The target is uL24, a protein of the large ribosomal subunit, from the Terrabacteria group of bacteria. The site is largely strand surface with adjoining loops, mixing hydrophobic, polar and charged side chains. The binder is a nanobody, numbered sequentially rather than by an antibody scheme. All structures and binding effects here are computed, not measured, and may be mistaken.

Target sequence: MKKKPVAVAPKMTIRTGDSVVVLSGKYKDRKTPRKVISVLRDKGKVIVEGVNVVKDMPKKTQGGADQGITEKTMPIDASNLMLVDSKGVPSRVRLVKGEDGKRTRVSVKSGETITVSEK

Starting nanobody, the first baseline: QVQLVESGGGLVQAGGSLRLSCAASGITSSIIDRGWYRQAPGKERELVAGINLDDGGTYYADSVKGRFTISRDNAKNTVYLQMNSLKPEDTAVYYCAALVYGSPYIYYWGQGTQVTVSS

Predicted starting complex, target first:
Amino acid sequence: MKKKPVAVAPKMTIRTGDSVVVLSGKYKDRKTPRKVISVLRDKGKVIVEGVNVVKDMPKKTQGGADQGITEKTMPIDASNLMLVDSKGVPSRVRLVKGEDGKRTRVSVKSGETITVSEK
Amino acid sequence: QVQLVESGGGLVQAGGSLRLSCAASGITSSIIDRGWYRQAPGKERELVAGINLDDGGTYYADSVKGRFTISRDNAKNTVYLQMNSLKPEDTAVYYCAALVYGSPYIYYWGQGTQVTVSS
Repeated sequence: MKKKPVAVAPKMTIRTGDSVVVLSGKYKDRKTPRKVISVLRDKGKVIVEGVNVVKDMPKKTQGGADQGITEKTMPIDASNLMLVDSKGVPSRVRLVKGEDGKRTRVSVKSGETITVSEK
Repeated sequence: QVQLVESGGGLVQAGGSLRLSCAASGITSSIIDRGWYRQAPGKERELVAGINLDDGGTYYADSVKGRFTISRDNAKNTVYLQMNSLKPEDTAVYYCAALVYGSPYIYYWGQGTQVTVSS
């Protein structure tokens, strides 16, 4: 077997703006890609749009001003997520050093480069 | 607490443009992400665009990529949503959101601004 690519755990390769699917837990849904809002690299956790979000009813507080609607959210462990490529295929990724010296993320399953969509 | 004030909504013909603004005030030093969401009648609130303030990463819903641009003015604690090539299906109430670091993390929401795109 030739040199194996080094598989990197999703929590180390996930970036803000990536699309991911949830593999386990209450929000498990491998068919619904969701955007990554924030990556907590030191904790190995990710804040994902619509995951672990609970509406918080306005309550009377001391002071009482500007009680707009709030929602609580908790990060999810990156091991519960899988990156989604541009074709919508969930896959683990490997890091490949490109011609410009920058590391790129390549889908193990499809071989496609995974980039963060920007305008 | 964080207070968010949206402005810039209105009625516009299809193909037109609008620029939404969202000013943040209060305890803003713990905001880690700013975003725009929208909700059409009878539909769930959906992500439109966002920007992570820690790494500057931007993200967009697929339905708006290439037409909408999120930007920020840190001196004014303000984010903008430039909406170009508007379509009738963009008609919705647009909400800005701020995600605040904590345990748990908390989303704060504005009151919303109506955007109506006539055919």

## Mutant 1: position 99

The Leu99Val substitution is predicted to reduce affinity sharply. In the baseline, Leu99 of CDR3 rests against target Ile47, whereas the mutant cannot be placed reliably on the target. Valine may be too short to reach this hydrophobic partner. The change is dropped.

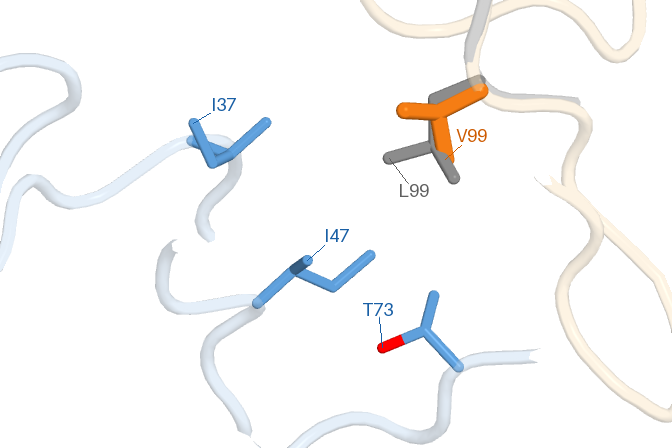
Leu99Val is laid onto the baseline pose near target Ile37, Ile47 and Thr73, with the old side chain gray, the new one orange and target residues blue. The close-ups each come from a single predicted structure, whose polar contacts are dashed; the text counts only contacts that most of the models share.

## Mutant 2: position 33

Under Asp33Val, predicted binding is better. Asp33 in CDR1 lies against target Ile37, while valine only grazes Ile37 and Ser38, so the gain may come from removing a charge beside a hydrophobic residue. Elsewhere, binder Tyr37 gains a hydrogen bond to target Glu49 and Leu99 reaches target Thr73, although a few packing contacts disappear. This mutant becomes the baseline.

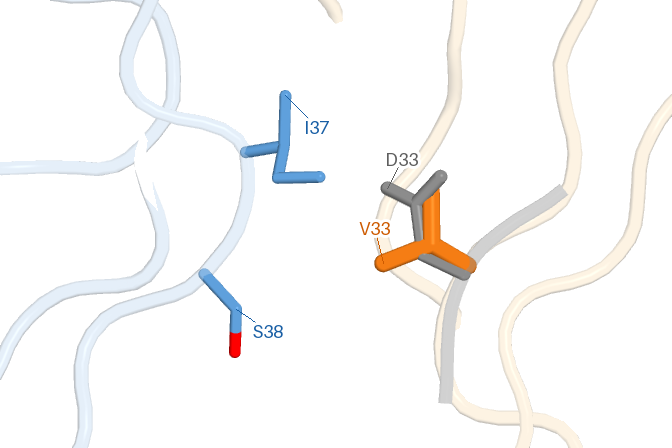
Asp33Val is shown with target Ile37 and Ser38.

## Mutant 3: positions 32 and 59

With Ile32Glu and Tyr59Val engineered in, the target is expected to find the nanobody a tighter partner. In CDR1, glutamate replaces a marginal contact with a hydrogen bond to target Ser38. In CDR2, Val59 sits against target Gly17 and Lys35, whereas tyrosine lay on Ile37. Their contributions cannot be separated, and both changes are carried forward.

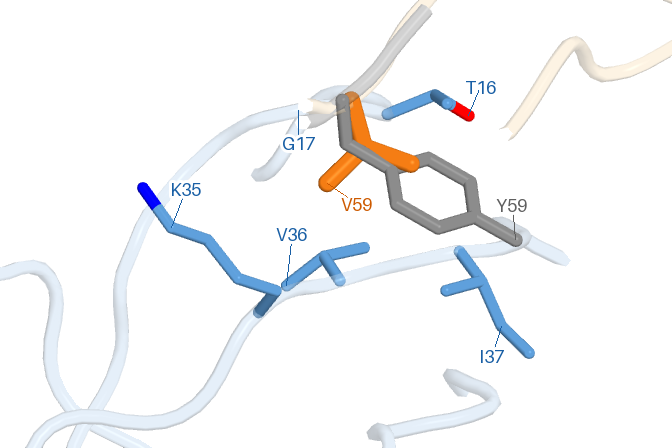
Tyr59Val is shown with target Gly17, Lys35 and Ile37.

## Mutant 4: positions 99 and 107

Calculations indicate that Leu99Val with Tyr107Phe strongly disfavors complex formation. In the baseline, Leu99 touches target Ile47 and Thr73, and Tyr107 of CDR3 covers target Glu71 and Thr73. The mutant has no dependable binding mode. Leu99Val alone behaved likewise in mutant 1, making it the likelier cause. Neither change is kept.

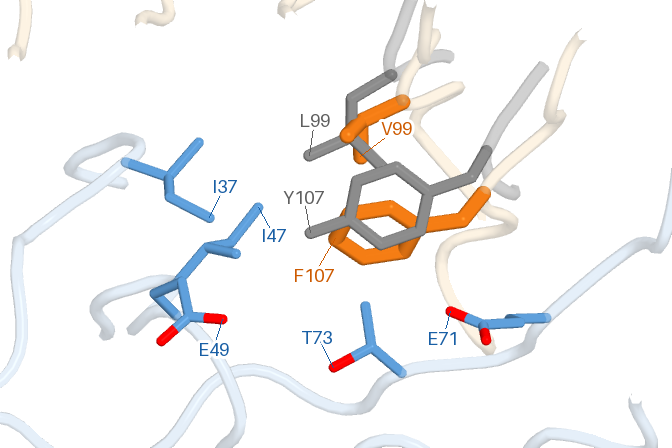
Leu99Val and Tyr107Phe are shown with target Ile47, Glu71 and Thr73.

## Mutant 5: position 32

The Glu32Leu substitution is roughly neutral for predicted affinity. Leucine gives up the hydrogen bond to target Ser38 and merely brushes Ser38 and Ile47. That bond thus seems to add little, perhaps because water can satisfy the same groups. The baseline stands.

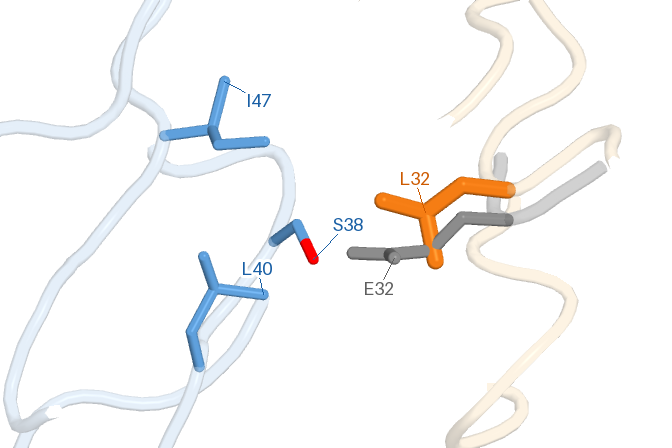
Glu32Leu is shown with target Ser38, Leu40 and Ile47.

## Mutant 6: position 33

Under Val33Ala, modelled binding is much worse. Both side chains touch target Ile37 only lightly, so direct contacts hardly explain the size of the effect. However, binder Leu99 loses the contact with target Thr73 that appeared with Val33, suggesting that valine's bulk helps support CDR3. Valine stays.

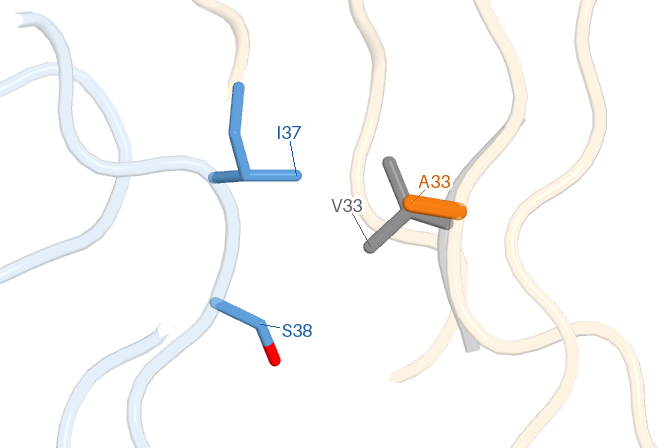
Val33Ala is shown with target Ile37 and Ser38.

## Mutant 7: positions 103 and 104

If Ser103Gly and Pro104Tyr are introduced, the target is predicted to find an essentially unchanged partner. Both CDR3 positions lose contact with target Met74, while Tyr104 still leans on target Lys72. Framework Trp109 gains a hydrogen bond to target Glu71. The loop tip appears tolerant, unless these effects cancel. The baseline is retained.

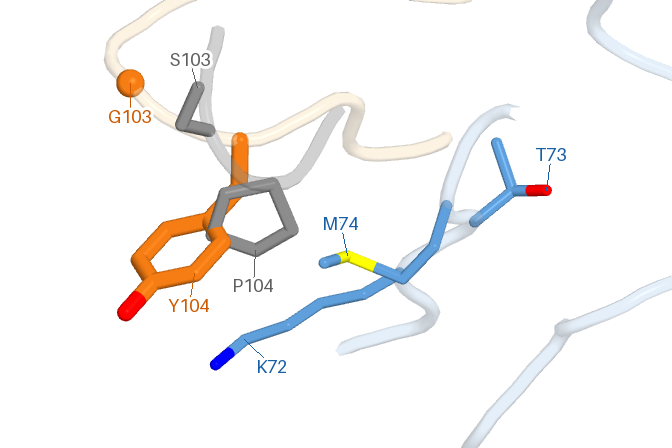
Ser103Gly and Pro104Tyr are shown with target Lys72, Thr73 and Met74.

## Mutant 8: positions 32 and 58

Calculations indicate that Glu32Val with Thr58Lys favors complex formation. Val32 gives up the hydrogen bond to target Ser38. In CDR2, Thr58 was hydrogen bonded to target Glu118, whereas Lys58 lies along the terminal Lys119. Framework Tyr60 now also meets Lys119 and hydrogen bonds to its backbone, and Trp109 bonds to target Glu71. A closer hold on the target's tail is a plausible explanation, though neither change is tested alone. Both enter the baseline.

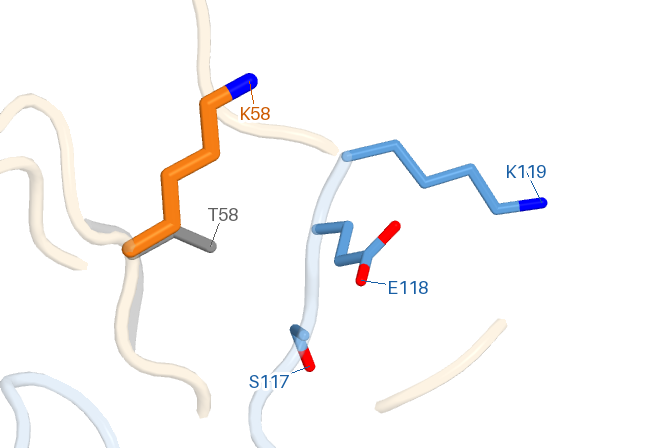
Thr58Lys is shown with target Ser117, Glu118 and Lys119.

## Mutant 9: position 105

The Tyr105His substitution greatly reduces predicted affinity. Tyr105 in CDR3 spans target Ile47, Thr73 and Pro75. Histidine keeps the Ile47 contact and the main-chain hydrogen bond to Thr73, but no longer covers Thr73 or Pro75. Binder Asn52 and Tyr60 also lose hydrogen bonds. The smaller, more polar ring probably fits this largely nonpolar patch poorly. Tyrosine is retained.

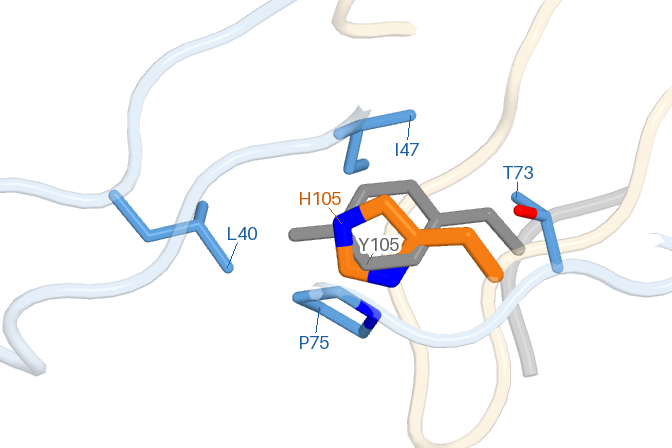
Tyr105His is shown with target Ile47, Thr73 and Pro75.

## Mutant 10: positions 58 and 107

Under Lys58Ile and Tyr107Thr, binding is expected to be worse. Ile58 still touches target Lys119, but binder Tyr60 loses its hydrogen bond there. Thr107 preserves the main-chain bond to target Glu71 without the ring's packing against Glu71 and Thr73, and framework Arg45 loses its salt bridge to Glu71. Either change could contribute, and both are discarded.

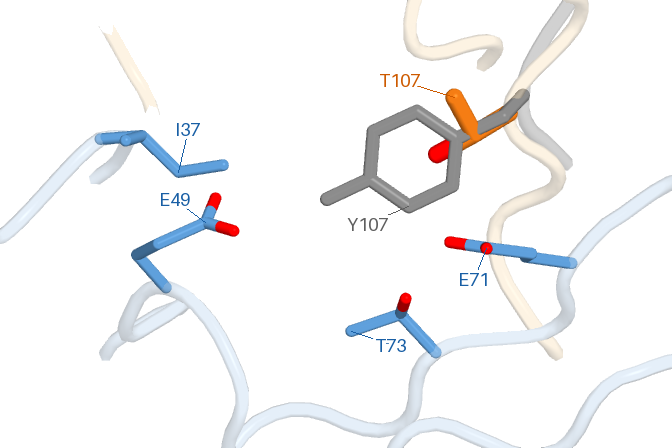
Tyr107Thr is shown with target Glu71 and Thr73.

## Mutant 11: position 55

With Asp55Ser, the target is predicted to find the nanobody a looser partner. Asp55 in CDR2 hydrogen bonds to target Thr16, which the shorter serine scarcely reaches. Binder Asn52 also loses its bond to the backbone of target Ile37, so aspartate may help position the loop. The baseline keeps Asp55.

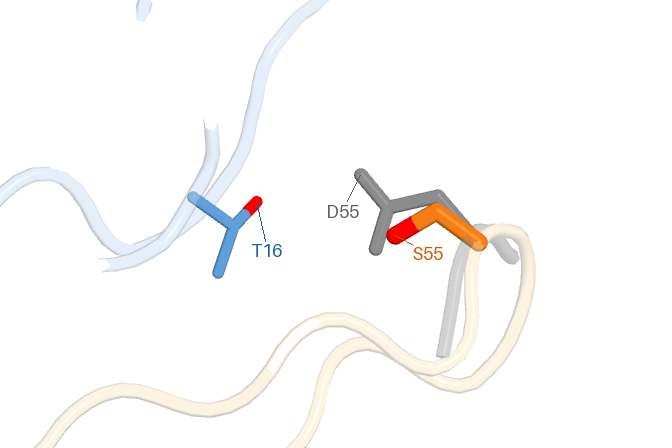
Asp55Ser is shown with target Thr16.

## Mutant 12: positions 57 and 105

Calculations indicate that Gly57Trp with Tyr105Lys strongly disfavors complex formation. No reliable arrangement of the complex emerges. Gly57 in CDR2 lies just within reach of target Thr16, where tryptophan could crowd the loop. Lysine replaces the ring covering target Ile47, Thr73 and Pro75 with a flexible, charged chain. Either could be responsible, and neither is adopted.

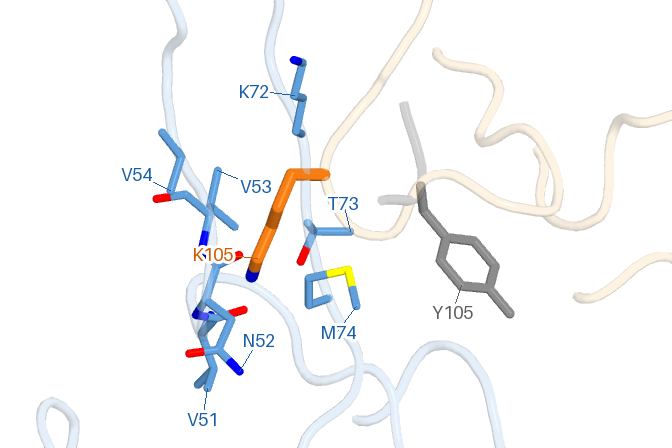
Tyr105Lys is laid onto the baseline pose, with target Lys72, Thr73 and Met74 among the residues drawn.

## Mutant 13: positions 52 and 59

The Asn52Asp and Val59Tyr substitutions together reduce predicted affinity. Asp52 in CDR2 keeps the hydrogen bond to target Ser38 but loses the one to the Ile37 backbone, plausibly because a carboxylate lacks asparagine's donor group. Tyr59 returns to target Ile37, leaving Gly17 and Lys35. The two effects are not separable, and the baseline stands.

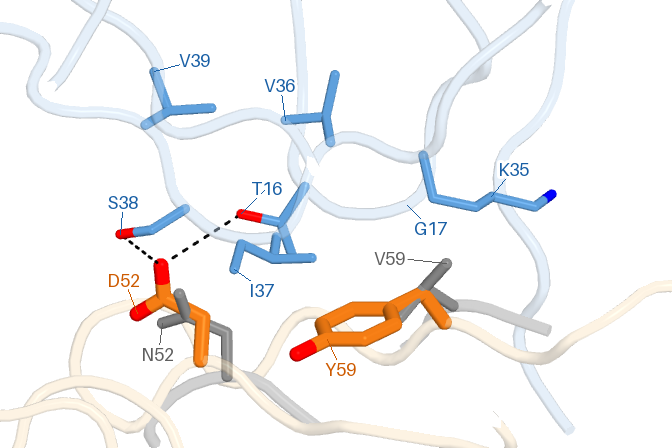
Asn52Asp and Val59Tyr are shown with target Gly17, Lys35, Ile37 and Ser38.

## Mutant 14: position 107

Under Tyr107Ser, computed binding is worse. The main-chain hydrogen bond to target Glu71 survives, but side-chain packing against Glu71 and Thr73 is lost, as is the contact between binder Leu99 and Thr73. This single change points to the ring's value, and suggests that Tyr107Thr contributed to the loss in mutant 10. Tyrosine stays.

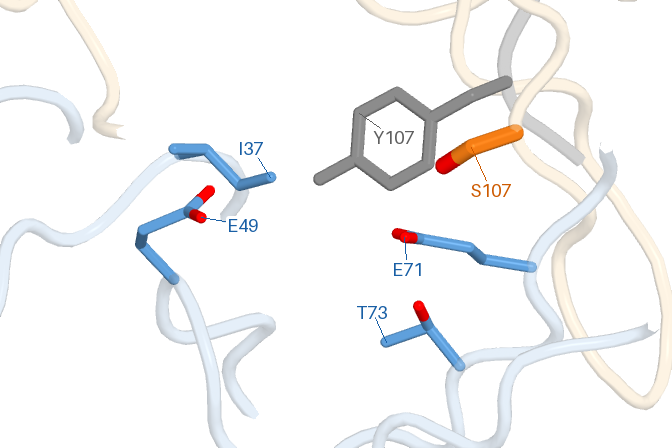
Tyr107Ser is shown with target Glu71 and Thr73.

## Mutant 15: positions 57 and 105

If Gly57Leu and Tyr105Lys are introduced, the target is expected to find a far looser partner. As with mutant 12, the complex cannot be modelled with confidence. Given the result for Tyr105His, removing tyrosine from target Ile47, Thr73 and Pro75 is a likely cause, although added bulk near target Thr16 is never tested alone. Both changes are dropped.

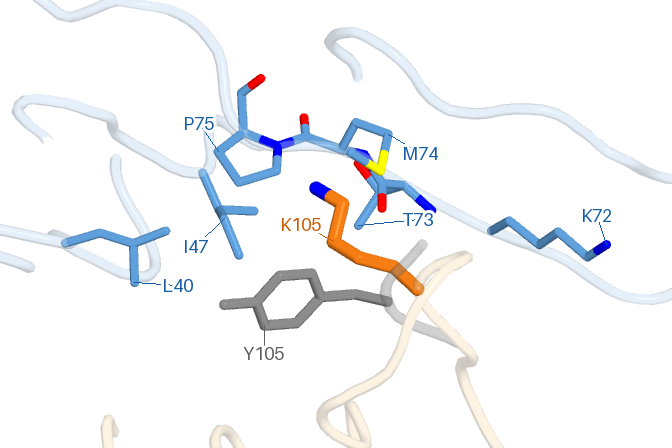
Tyr105Lys is laid onto the baseline pose near target Ile47, Thr73 and Pro75.

## Mutant 16: positions 32 and 107

Calculations indicate that Val32Glu with Tyr107Phe is about neutral toward complex formation. Glu32 restores the hydrogen bond to target Ser38. Phe107 reproduces tyrosine's packing against target Glu71 and Thr73 and its main-chain bond, suggesting that the hydroxyl is dispensable. The baseline is unchanged.

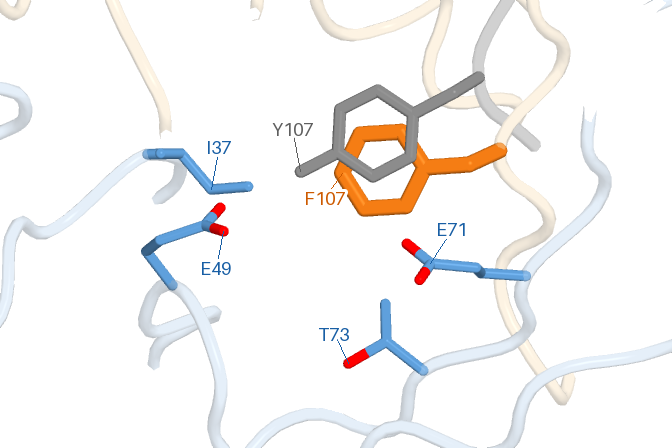
Tyr107Phe is shown with target Glu71 and Thr73.

## Final design and target preferences

The best design is mutant 8, which carries Ile32Val, Asp33Val, Thr58Lys and Tyr59Val relative to the start. It is predicted to bind far better than the starting nanobody, with a confidently modelled interface.

Final sequence: QVQLVESGGGLVQAGGSLRLSCAASGITSSIVVRGWYRQAPGKERELVAGINLDDGGKVYADSVKGRFTISRDNAKNTVYLQMNSLKPEDTAVYYCAALVYGSPYIYYWGQGTQVTVSS

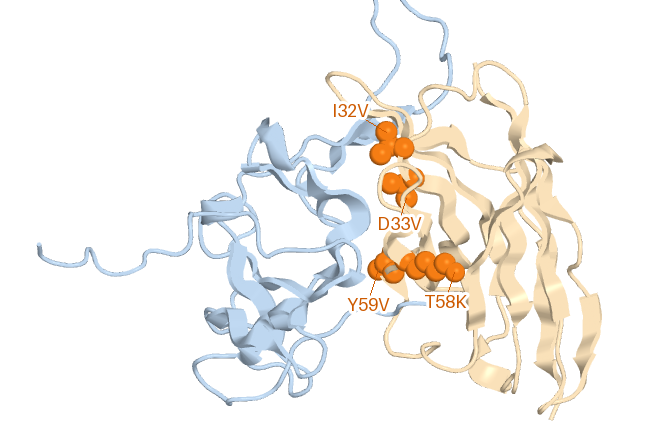
The final complex shows the target in pale blue, the binder in pale orange and side chains that differ from the start as orange spheres.

The predictions favor a CDR3 that pairs its backbone with target Glu71 and Thr73 and covers the adjacent surface with large side chains: leucine at 99 against target Ile47, tyrosine at 105 across Ile47, Thr73 and Pro75, and an aromatic ring at 107. In CDR1, they prefer valine at 33 to aspartate or alanine. Binder positions 32, 103 and 104 appear more permissive.

In CDR2, they favor hydrogen bonds from Asp55 to target Thr16 and, less certainly, from Asn52 to target Ile37 and Ser38. Lys58 and Val59, near the target's tail and Lys35 respectively, are supported only in combination with other changes. Framework Tyr37, Arg45, Tyr60, Asp62 and Trp109 add polar contacts but remain untested.

The changes to avoid, by these predictions, are smaller side chains at binder positions 33, 55 and 99, histidine or probably lysine at 105, and loss of the ring at 107.